User: The target is a PemK family protein.

Target sequence: MSHQRGDVVWGPDPFKSSENPRPWLILNNDTHPFGDEQYMTVTLTTTPHDETVPIEDSDWVEGGMPRQSYASPWSVASPKHAALIRRQGRLDESFVQTVIDELETYLHSPADTR

Starting antibody Fv: VH: QVQLQESGPGLVKPSETLSLTCTVSGFPVSDKAWHWVRQAPGKGLEWLGVIYKSEYTEYNTPFTSRLTISVDTSKNQFSLKLSSVTAADTAVYYCARAERLSLQHWGQGTLVTVSS VL: EIVLTQSPDFQSVTPKEKVTITCRASQSVLDFFHWYQQKPDQSPKLLIKYVDELVSGIPSRFSGSGSGTDFTLTINSLEAEDAATYYCQQAIIPPFTFGQGTKLEIK

This is the structural model for those sequences.
């Protein structure tokens, strides 16, 4: 079973060796060269930062999270499908696009603005 | 201010379809996840299923072949249909609204008796 | 499917005493865990959400604790109106199962 853009999926915590999984938000579209085998993701966190993107309860189109959660747009990873455990829900497309827009601001070079 | 009210026949014959509607007032049915829970007389709570904002559904395992939950946004309602009922389906049926995965608002419940 | 087992099934208690109800999950539910109260002939009412967060309007004599698989509901000084059946629920993996219930009666 493949995961889709907007899915929130439990996976390993890259910052802890704990047995507790961490939720990841799938960002990639269907053109990913290794689609269904690997994903482009960011992590969710319960710890806000000025640049985290808050998730409102209404942003969930399926499922949800009990605690106030935030997407961390800089926390990118490419987990393999086999490392992901199960889907917790799906966030709407406008939320996903907001996260991608924020992620892009960390990737563009200021020197490229001509 | 959110109110939920179950409605439907109180008596259903065996082998027929139990059909219930939950009317939601004070909140749009399209904006949250909605659950059905039942309770047989003298027994505990049994979770039946959920319909999400996307209209994706999850059903309790014994009911996957018999249960349908649906939404009617024009009437601000969501519904339960349980086919091929037996006496074991006699219960009080509750509709409920979830907020962050907790069932914060419940209807008053409606008793459905399955008997000839 | 995650099974929730409550203890005790039934307890007859004296007003003003401390009451403890436990719920054990067959696997970790993290903090996706709630307590409900149901008085006779009434709908269930959400009592405590996310293990330990008291719902607005619920008296402070109620508290919740625990993590992972082992959870506890405590009533520190029982009042007569607390006579009810209490249910735990997990919300991590569908089906979102309830415990079998714990009925409290007043002596």
């Amino acid at each position: 079973m493949s995961h889709q853009r907007g899915d929130v999926v439990w996976g390993p915590d890259p910052f802890k060796s704990s047995e507790n999984p961490r939720p990841w938000l799938i960002l990639n579209n269907d053109t990913h060269p290794f689609g269904d085998e690997q994903y482009m993701t960011v992590t969710l966190t319960t710890t806000p930062h000025d640049e985290t993107v808050p998730i409102e309860d209404s942003d969930w189109v399926e499922g949800g999270m009990p605690r106030q959660s935030y997407a961390s747009p800089w926390s990118v990873a490419s987990p393999k499908h086999a490392a992901l455990i199960r889907r917790q829900g799906r966030l709407d497309e406008s939320f996903v696009q907001t996260v991608i827009d924020e992620l892009e601001t960390y990737l563009h070079s200021p020197a490229d603005t001509r | 201010q959110v109110q939920l009210q179950e409605s439907g026949p109180g008596l259903v014959k065996p082998s027929e379809t139990l059909s219930l509607t939950c009317t939601v007032s004070g909140f749009p049915v399209s904006d949250k996840a909605w659950h059905w829970v039942r309770q047989a007389p003298g027994k505990g709570l049994e979770w039946l299923g959920v319909i999400y904002k996307s209209e994706y559904t999850e059903y309790n395992t014994p009911f996957t072949s018999r249960l349908t939950i649906s939404v009617d946004t024009s009437k601000n309602q969501f519904s339960l249909k349980l086919s091929s009922v037996t006496a074991a389906d006699t219960a009080v049926y509750y509709c409920a609204r979830a907020e962050r995965l907790s069932l914060q608002h419940w209807g008053q419940g409606t008793l459905v008796t399955v008997s000839s | 499917e995650i099974v929730l087992t409550q203890s005790p099934d039934f307890q007859s208690v004296t007003p003003k005493e401390k009451v403890t109800i436990t719920c054990r999950a067959s696997q970790s539910v993290l903090d996706f865990f709630h307590w409900y109260q149901q008085k006779p002939d009434q709908s269930p009412k959400l009592l405590i959400k996310y293990v330990d967060e008291l719902v607005s309007g619920i008296p402070s004599r109620f508290s919740g604790s625990g993590s992972g698989t082992d959870f506890t509901l405590t009533i520190n000084s029982l009042e007569a109106e607390d006579a009810a059946t209490y249910y735990c629920q997990q919300a991590i993996i569908p089906p979102f199962t309830f415990g079998q219930g714990t009925k409290l009666e007043i002596k």

Expert: All structures and binding effects discussed here are predicted by computation rather than measured in a laboratory.

User: Numbering each chain sequentially, what happens on changing VL isoleucine 93 to asparagine?

Expert: VL Ile93, in CDR-L3, rests against the target's Arg86. Predicted binding is about the same, so the starting design remains the parent sequence. Asparagine keeps the contact and adds a hydrogen bond to Arg86, which may only repay the cost of taking a polar group out of water.

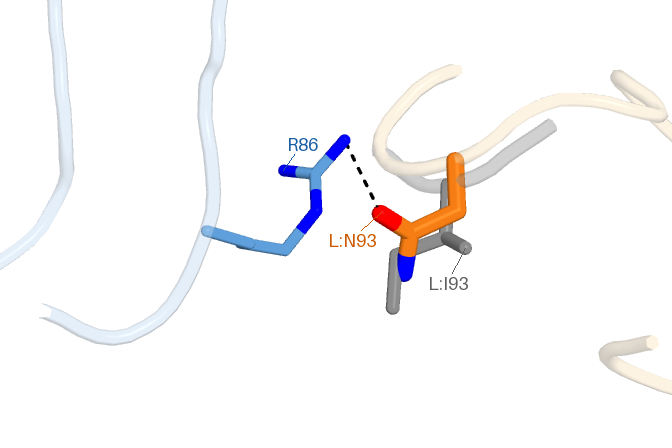
VL isoleucine 93 to asparagine beside target Arg86, with the old side chain in gray, the new one in orange and the target in blue. Throughout, dashed lines are the polar contacts of just the one model drawn; the text follows the consensus of the predictions, so the two can differ.

User: What about VH leucine 101 to threonine?

Expert: VH Leu101, in CDR-H3, lies against Gly64 and Met65 in a target loop. The variant is predicted to bind far more weakly and is set aside. Threonine cannot be placed reliably, but its hydroxyl plausibly suits this spot less well than a wholly nonpolar side chain.

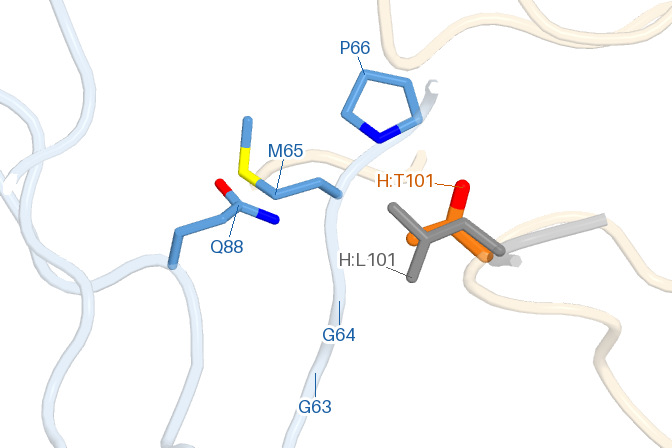
VH leucine 101 to threonine, near target Gly64, Met65 and Pro66.

User: And VL isoleucine 93 to tryptophan?

Expert: This again replaces the isoleucine that meets target Arg86. The change is expected to hurt, so isoleucine stays. The new contacts are uncertain; since asparagine is tolerated, the bulky indole may simply be hard to fit.

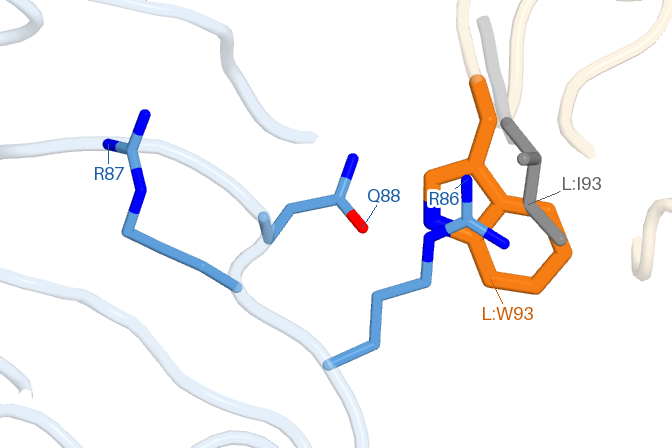
VL isoleucine 93 to tryptophan, with target Arg86, Arg87 and Gln88.

User: What if VH lysine 32 and VH arginine 100 both change to glutamine?

Expert: Both meet Asp57 in a target helix, Lys32 of CDR-H1 through a salt bridge and Arg100 of CDR-H3 through packing. There is a large predicted loss, and neither change is kept. No dependable structure emerges, though removing positive charge beside an aspartate is a likely cause. The share of each change is unknown.

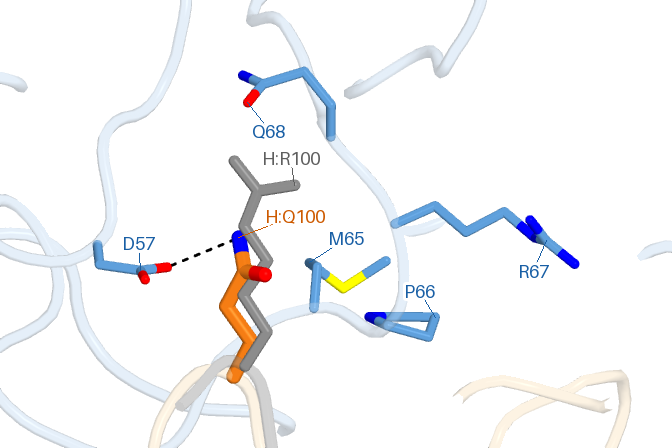
VH arginine 100 to glutamine, with target Asp57, Pro66 and Arg67.

User: How about VL phenylalanine 32 to isoleucine together with VL tyrosine 50 to arginine?

Expert: VL Phe32, in CDR-L1, nestles among the target's Trp10, Met65, Pro66 and Gln88, and VL Tyr50, in CDR-L2, also touches Pro66. The pair is predicted to weaken binding greatly and is dropped. The resulting geometry is unclear. Losing the phenyl ring could loosen the packing, and the new arginine could repel target Arg67, but this variant cannot separate the two.

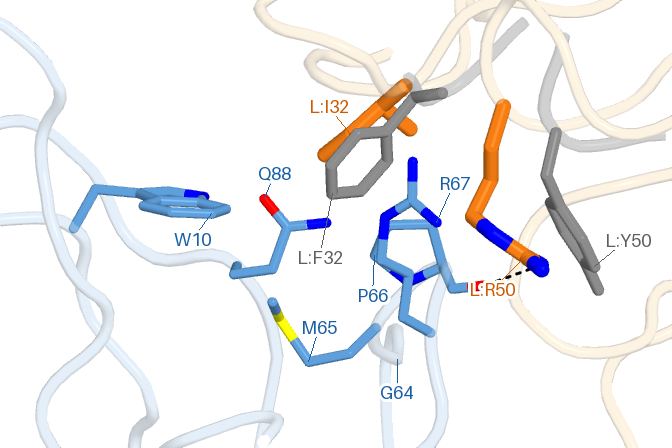
VL phenylalanine 32 to isoleucine and tyrosine 50 to arginine, with target Trp10, Met65, Pro66 and Arg67.

User: What does VH tyrosine 52 to aspartate do?

Expert: VH Tyr52, in CDR-H2, covers target Glu62 and Gly63. Much weaker binding is predicted, so tyrosine stays. The aspartate's position is unresolved, but it probably gives up the ring's broad contact while bringing a negative charge close to Glu62.

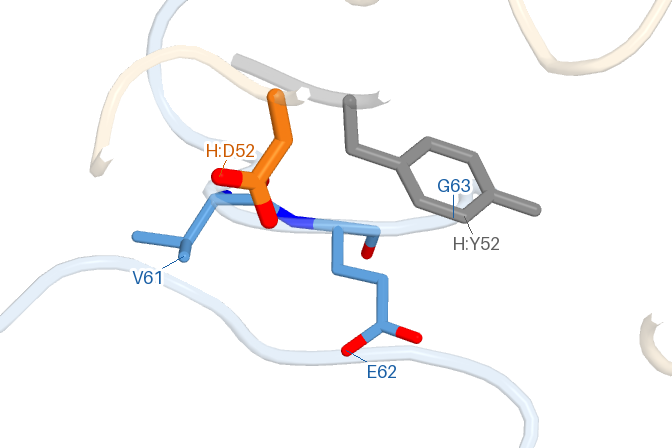
VH tyrosine 52 to aspartate, beside target Val61, Glu62 and Gly63.

User: And VL phenylalanine 32 to histidine, on its own?

Expert: This is the ring that touches target Trp10, Met65, Pro66 and Gln88. The change is expected to hurt badly and is not carried forward. There is no trustworthy picture of the new contacts. Histidine is aromatic but smaller and more polar, which suggests that this patch needs hydrophobic surface as well as a flat shape.

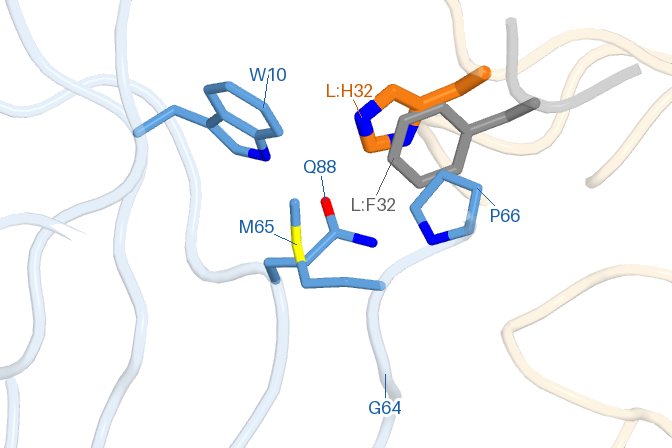
VL phenylalanine 32 to histidine, among target Trp10, Met65, Pro66 and Gln88.

User: What about VH tyrosine 56 to threonine?

Expert: VH Tyr56, in CDR-H2, leans on target Glu62. This variant is predicted to bind far more tightly and becomes the parent sequence. Threonine preserves the packing and also forms a hydrogen bond with Glu62. Its hydroxyl sits much nearer the backbone than tyrosine's, which probably puts it at a suitable distance from the glutamate.

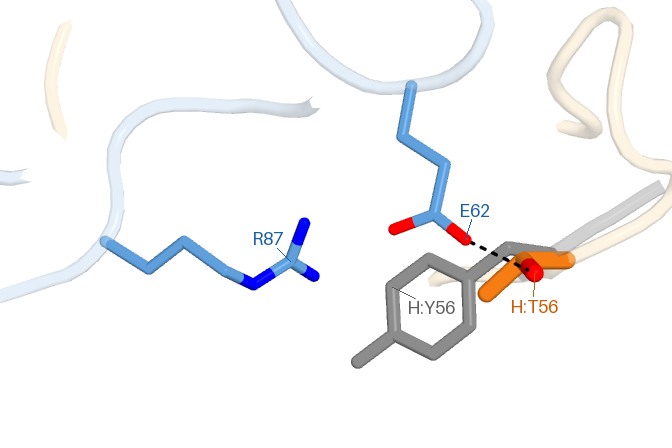
VH tyrosine 56 to threonine, with target Glu62 and Arg87.

User: What follows from VL tyrosine 50 to aspartate plus VL alanine 91 to serine?

Expert: In the current parent, VL Tyr50 touches target Pro66 and hydrogen-bonds to its backbone, while its own backbone bonds to target Arg67. VL Ala91, in CDR-L3, has no consistent target contact. The result is a predicted gain, and both changes enter the parent sequence.

VL Asp50 loses the hydrogen bond to Pro66, keeps the one to Arg67 and lies against both residues. VL Ser91 only grazes target Gln88. A negative charge near Arg67 or a smaller side chain at position 50 might help, but neither change can be credited alone.

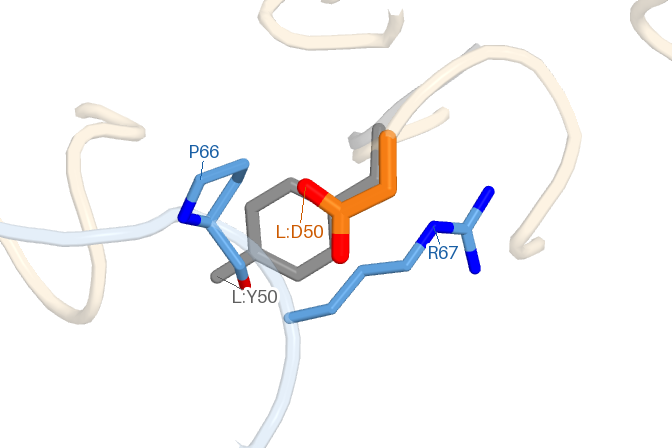
VL tyrosine 50 to aspartate, beside target Pro66 and Arg67.

User: How does VH lysine 53 to phenylalanine fare?

Expert: VH Lys53, in CDR-H2, hydrogen-bonds to the backbone of target Ser58 and rests on Val61. The change is predicted to weaken binding sharply, so lysine is retained. Phenylalanine instead touches target Ser58 and Trp60, and packing against target Asp57 shifts from VH Arg100 to VH Lys32. The ring cannot donate lysine's hydrogen bond, and its new contacts apparently do not compensate.

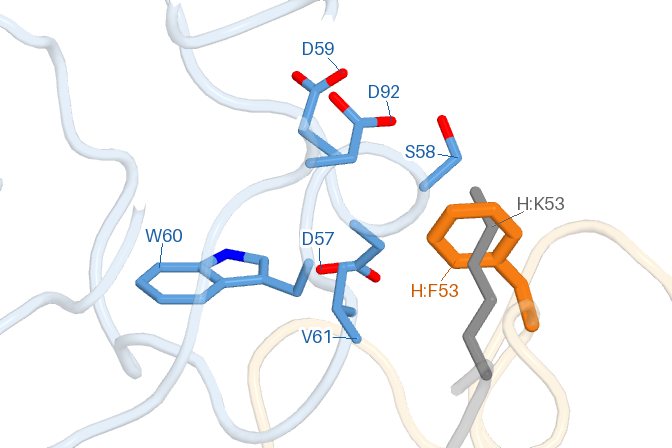
VH lysine 53 to phenylalanine, with target Asp57, Ser58, Trp60 and Val61.

User: And VL phenylalanine 32 to arginine?

Expert: The phenylalanine still sits among target Trp10, Met65, Pro66 and Gln88. The predicted loss is large, and the parent sequence stands. Arginine has no well-defined placement. As with histidine, a polar side chain seems a poor match for this mostly nonpolar patch.

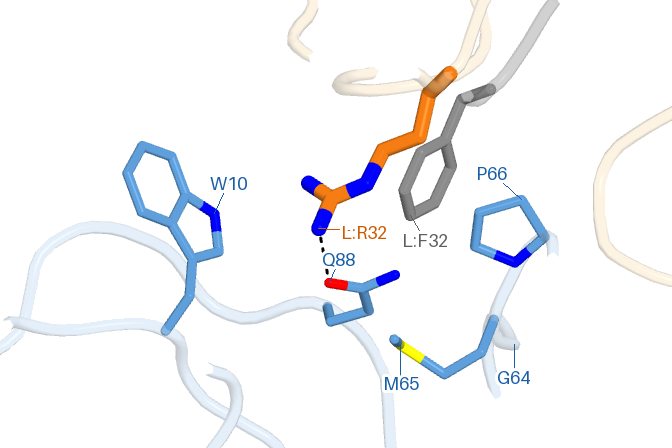
VL phenylalanine 32 to arginine, among target Trp10, Met65, Pro66 and Gln88.

User: What about VL aspartate 50 to leucine?

Expert: VL Asp50 contacts target Pro66 and Arg67, with a hydrogen bond from its backbone to the latter. Predicted binding is essentially unchanged, and aspartate stays. Leucine touches the same residues without that bond. This suggests that negative charge is not essential here, or that nonpolar packing makes up for it.

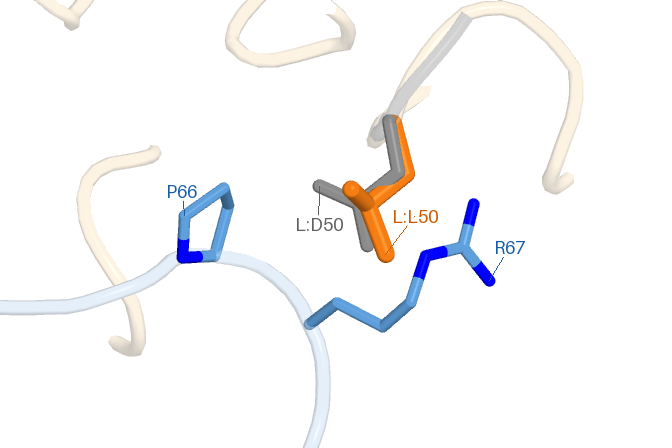
VL aspartate 50 to leucine, beside target Pro66 and Arg67.

User: What happens with VH leucine 101 to valine?

Expert: In this parent, VH Leu101 lies along target Gly64, Met65 and Pro66. The change is predicted to strengthen binding and joins the parent sequence.

Valine touches the same residues while its neighbors adjust. VH Arg100 moves its packing from target Asp57 and Pro66 to Arg67, VH Ser54 settles against target Glu62, and VL Asp31 against target Pro66. The shorter side chain may let the antibody sit more snugly. Threonine has nearly valine's shape yet gives a large predicted loss in the starting design, so nonpolar character probably matters too.

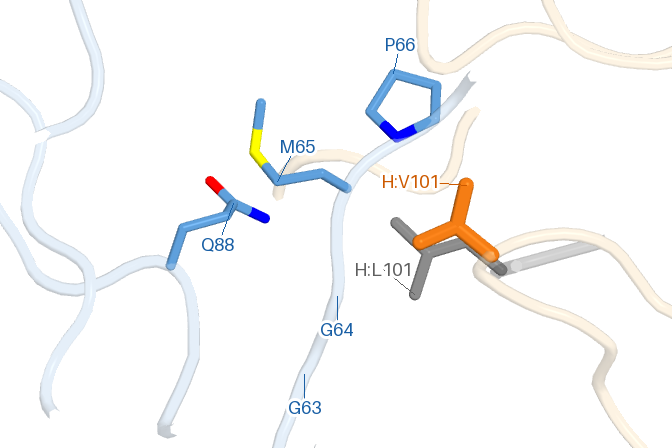
VH leucine 101 to valine, near target Gly64, Met65 and Pro66.

User: And VL valine 51 to tyrosine?

Expert: VL Val51, in CDR-L2, only brushes target Arg67. The change is expected to make little difference, so valine remains. Tyrosine's contact with Arg67 is just as marginal, suggesting that its extra bulk stays mostly outside the interface.

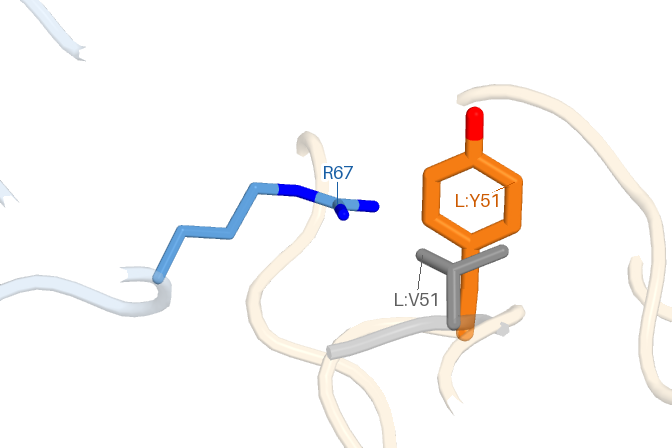
VL valine 51 to tyrosine, near target Arg67.

User: What about VH valine 101 to leucine with VL isoleucine 93 to leucine?

Expert: VH Val101 meets target Gly64, Met65 and Pro66, and VL Ile93 meets target Arg86. The variant is predicted to bind more weakly and is not kept.

VL Leu93 still touches Arg86, but VH Leu101 reaches only Gly64 and Met65. VH Arg100 shifts from Arg67 back to Asp57 and Pro66, VL Asp31 leaves Pro66, and VL Asp50 loses a hydrogen bond to the Arg67 backbone. Undoing the earlier valine change could explain the result, though the effect at VL position 93 is not isolated.

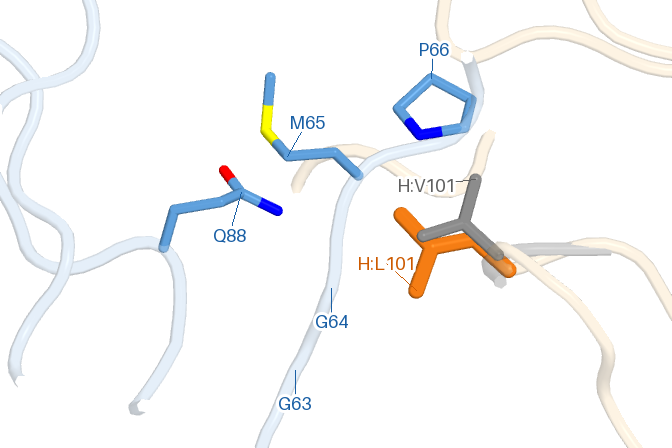
VH valine 101 to leucine, near target Gly64, Met65 and Pro66.

User: Which design ranks best overall?

Expert: It is the one combining VH tyrosine 56 to threonine, VH leucine 101 to valine, VL tyrosine 50 to aspartate and VL alanine 91 to serine. It is predicted to bind far more tightly than the starting design, and its interface is modelled with confidence.

Final sequence: VH: QVQLQESGPGLVKPSETLSLTCTVSGFPVSDKAWHWVRQAPGKGLEWLGVIYKSETTEYNTPFTSRLTISVDTSKNQFSLKLSSVTAADTAVYYCARAERVSLQHWGQGTLVTVSS VL: EIVLTQSPDFQSVTPKEKVTITCRASQSVLDFFHWYQQKPDQSPKLLIKDVDELVSGIPSRFSGSGSGTDFTLTINSLEAEDAATYYCQQSIIPPFTFGQGTKLEIK

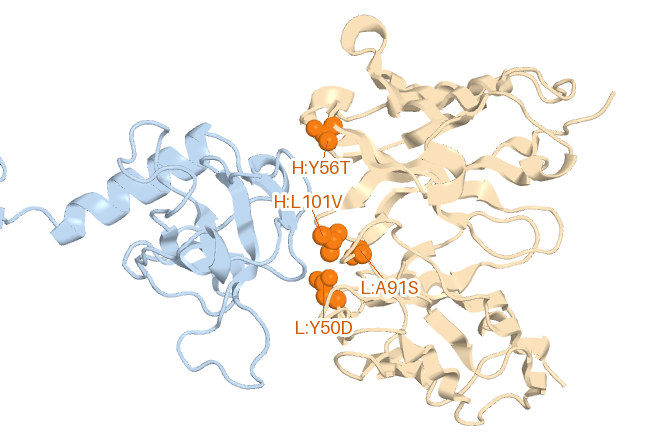
The whole final complex, with the target in pale blue, the antibody in pale orange and the side chains that differ from the start as orange spheres.

User: What does this target want from a binder?

Expert: The predictions favor a close fit along the target loop from Val61 to Arg67. Around its Met65 and Pro66, they favor nonpolar side chains: a compact valine at VH 101 and a phenylalanine at VL 32, which also reaches target Trp10. At target Glu62 and Gly63, they favor the ring of VH Tyr52 and a short hydrogen-bonding side chain, threonine, at VH 56.

Polar contacts flank this center. VH Lys53 bonds to the backbone of target Ser58, and VH Lys32 and Arg100, tested only as a pair, engage target Asp57. VL Asp31 and Asp52 form modelled salt bridges with target Arg67, though no variant tests them. VL positions 50, 51 and 93 appear more forgiving.

The predictions disfavor polar replacements at VL 32 or VH 101, aspartate at VH 52, phenylalanine at VH 53, tryptophan at VL 93, and removing both positive charges near target Asp57.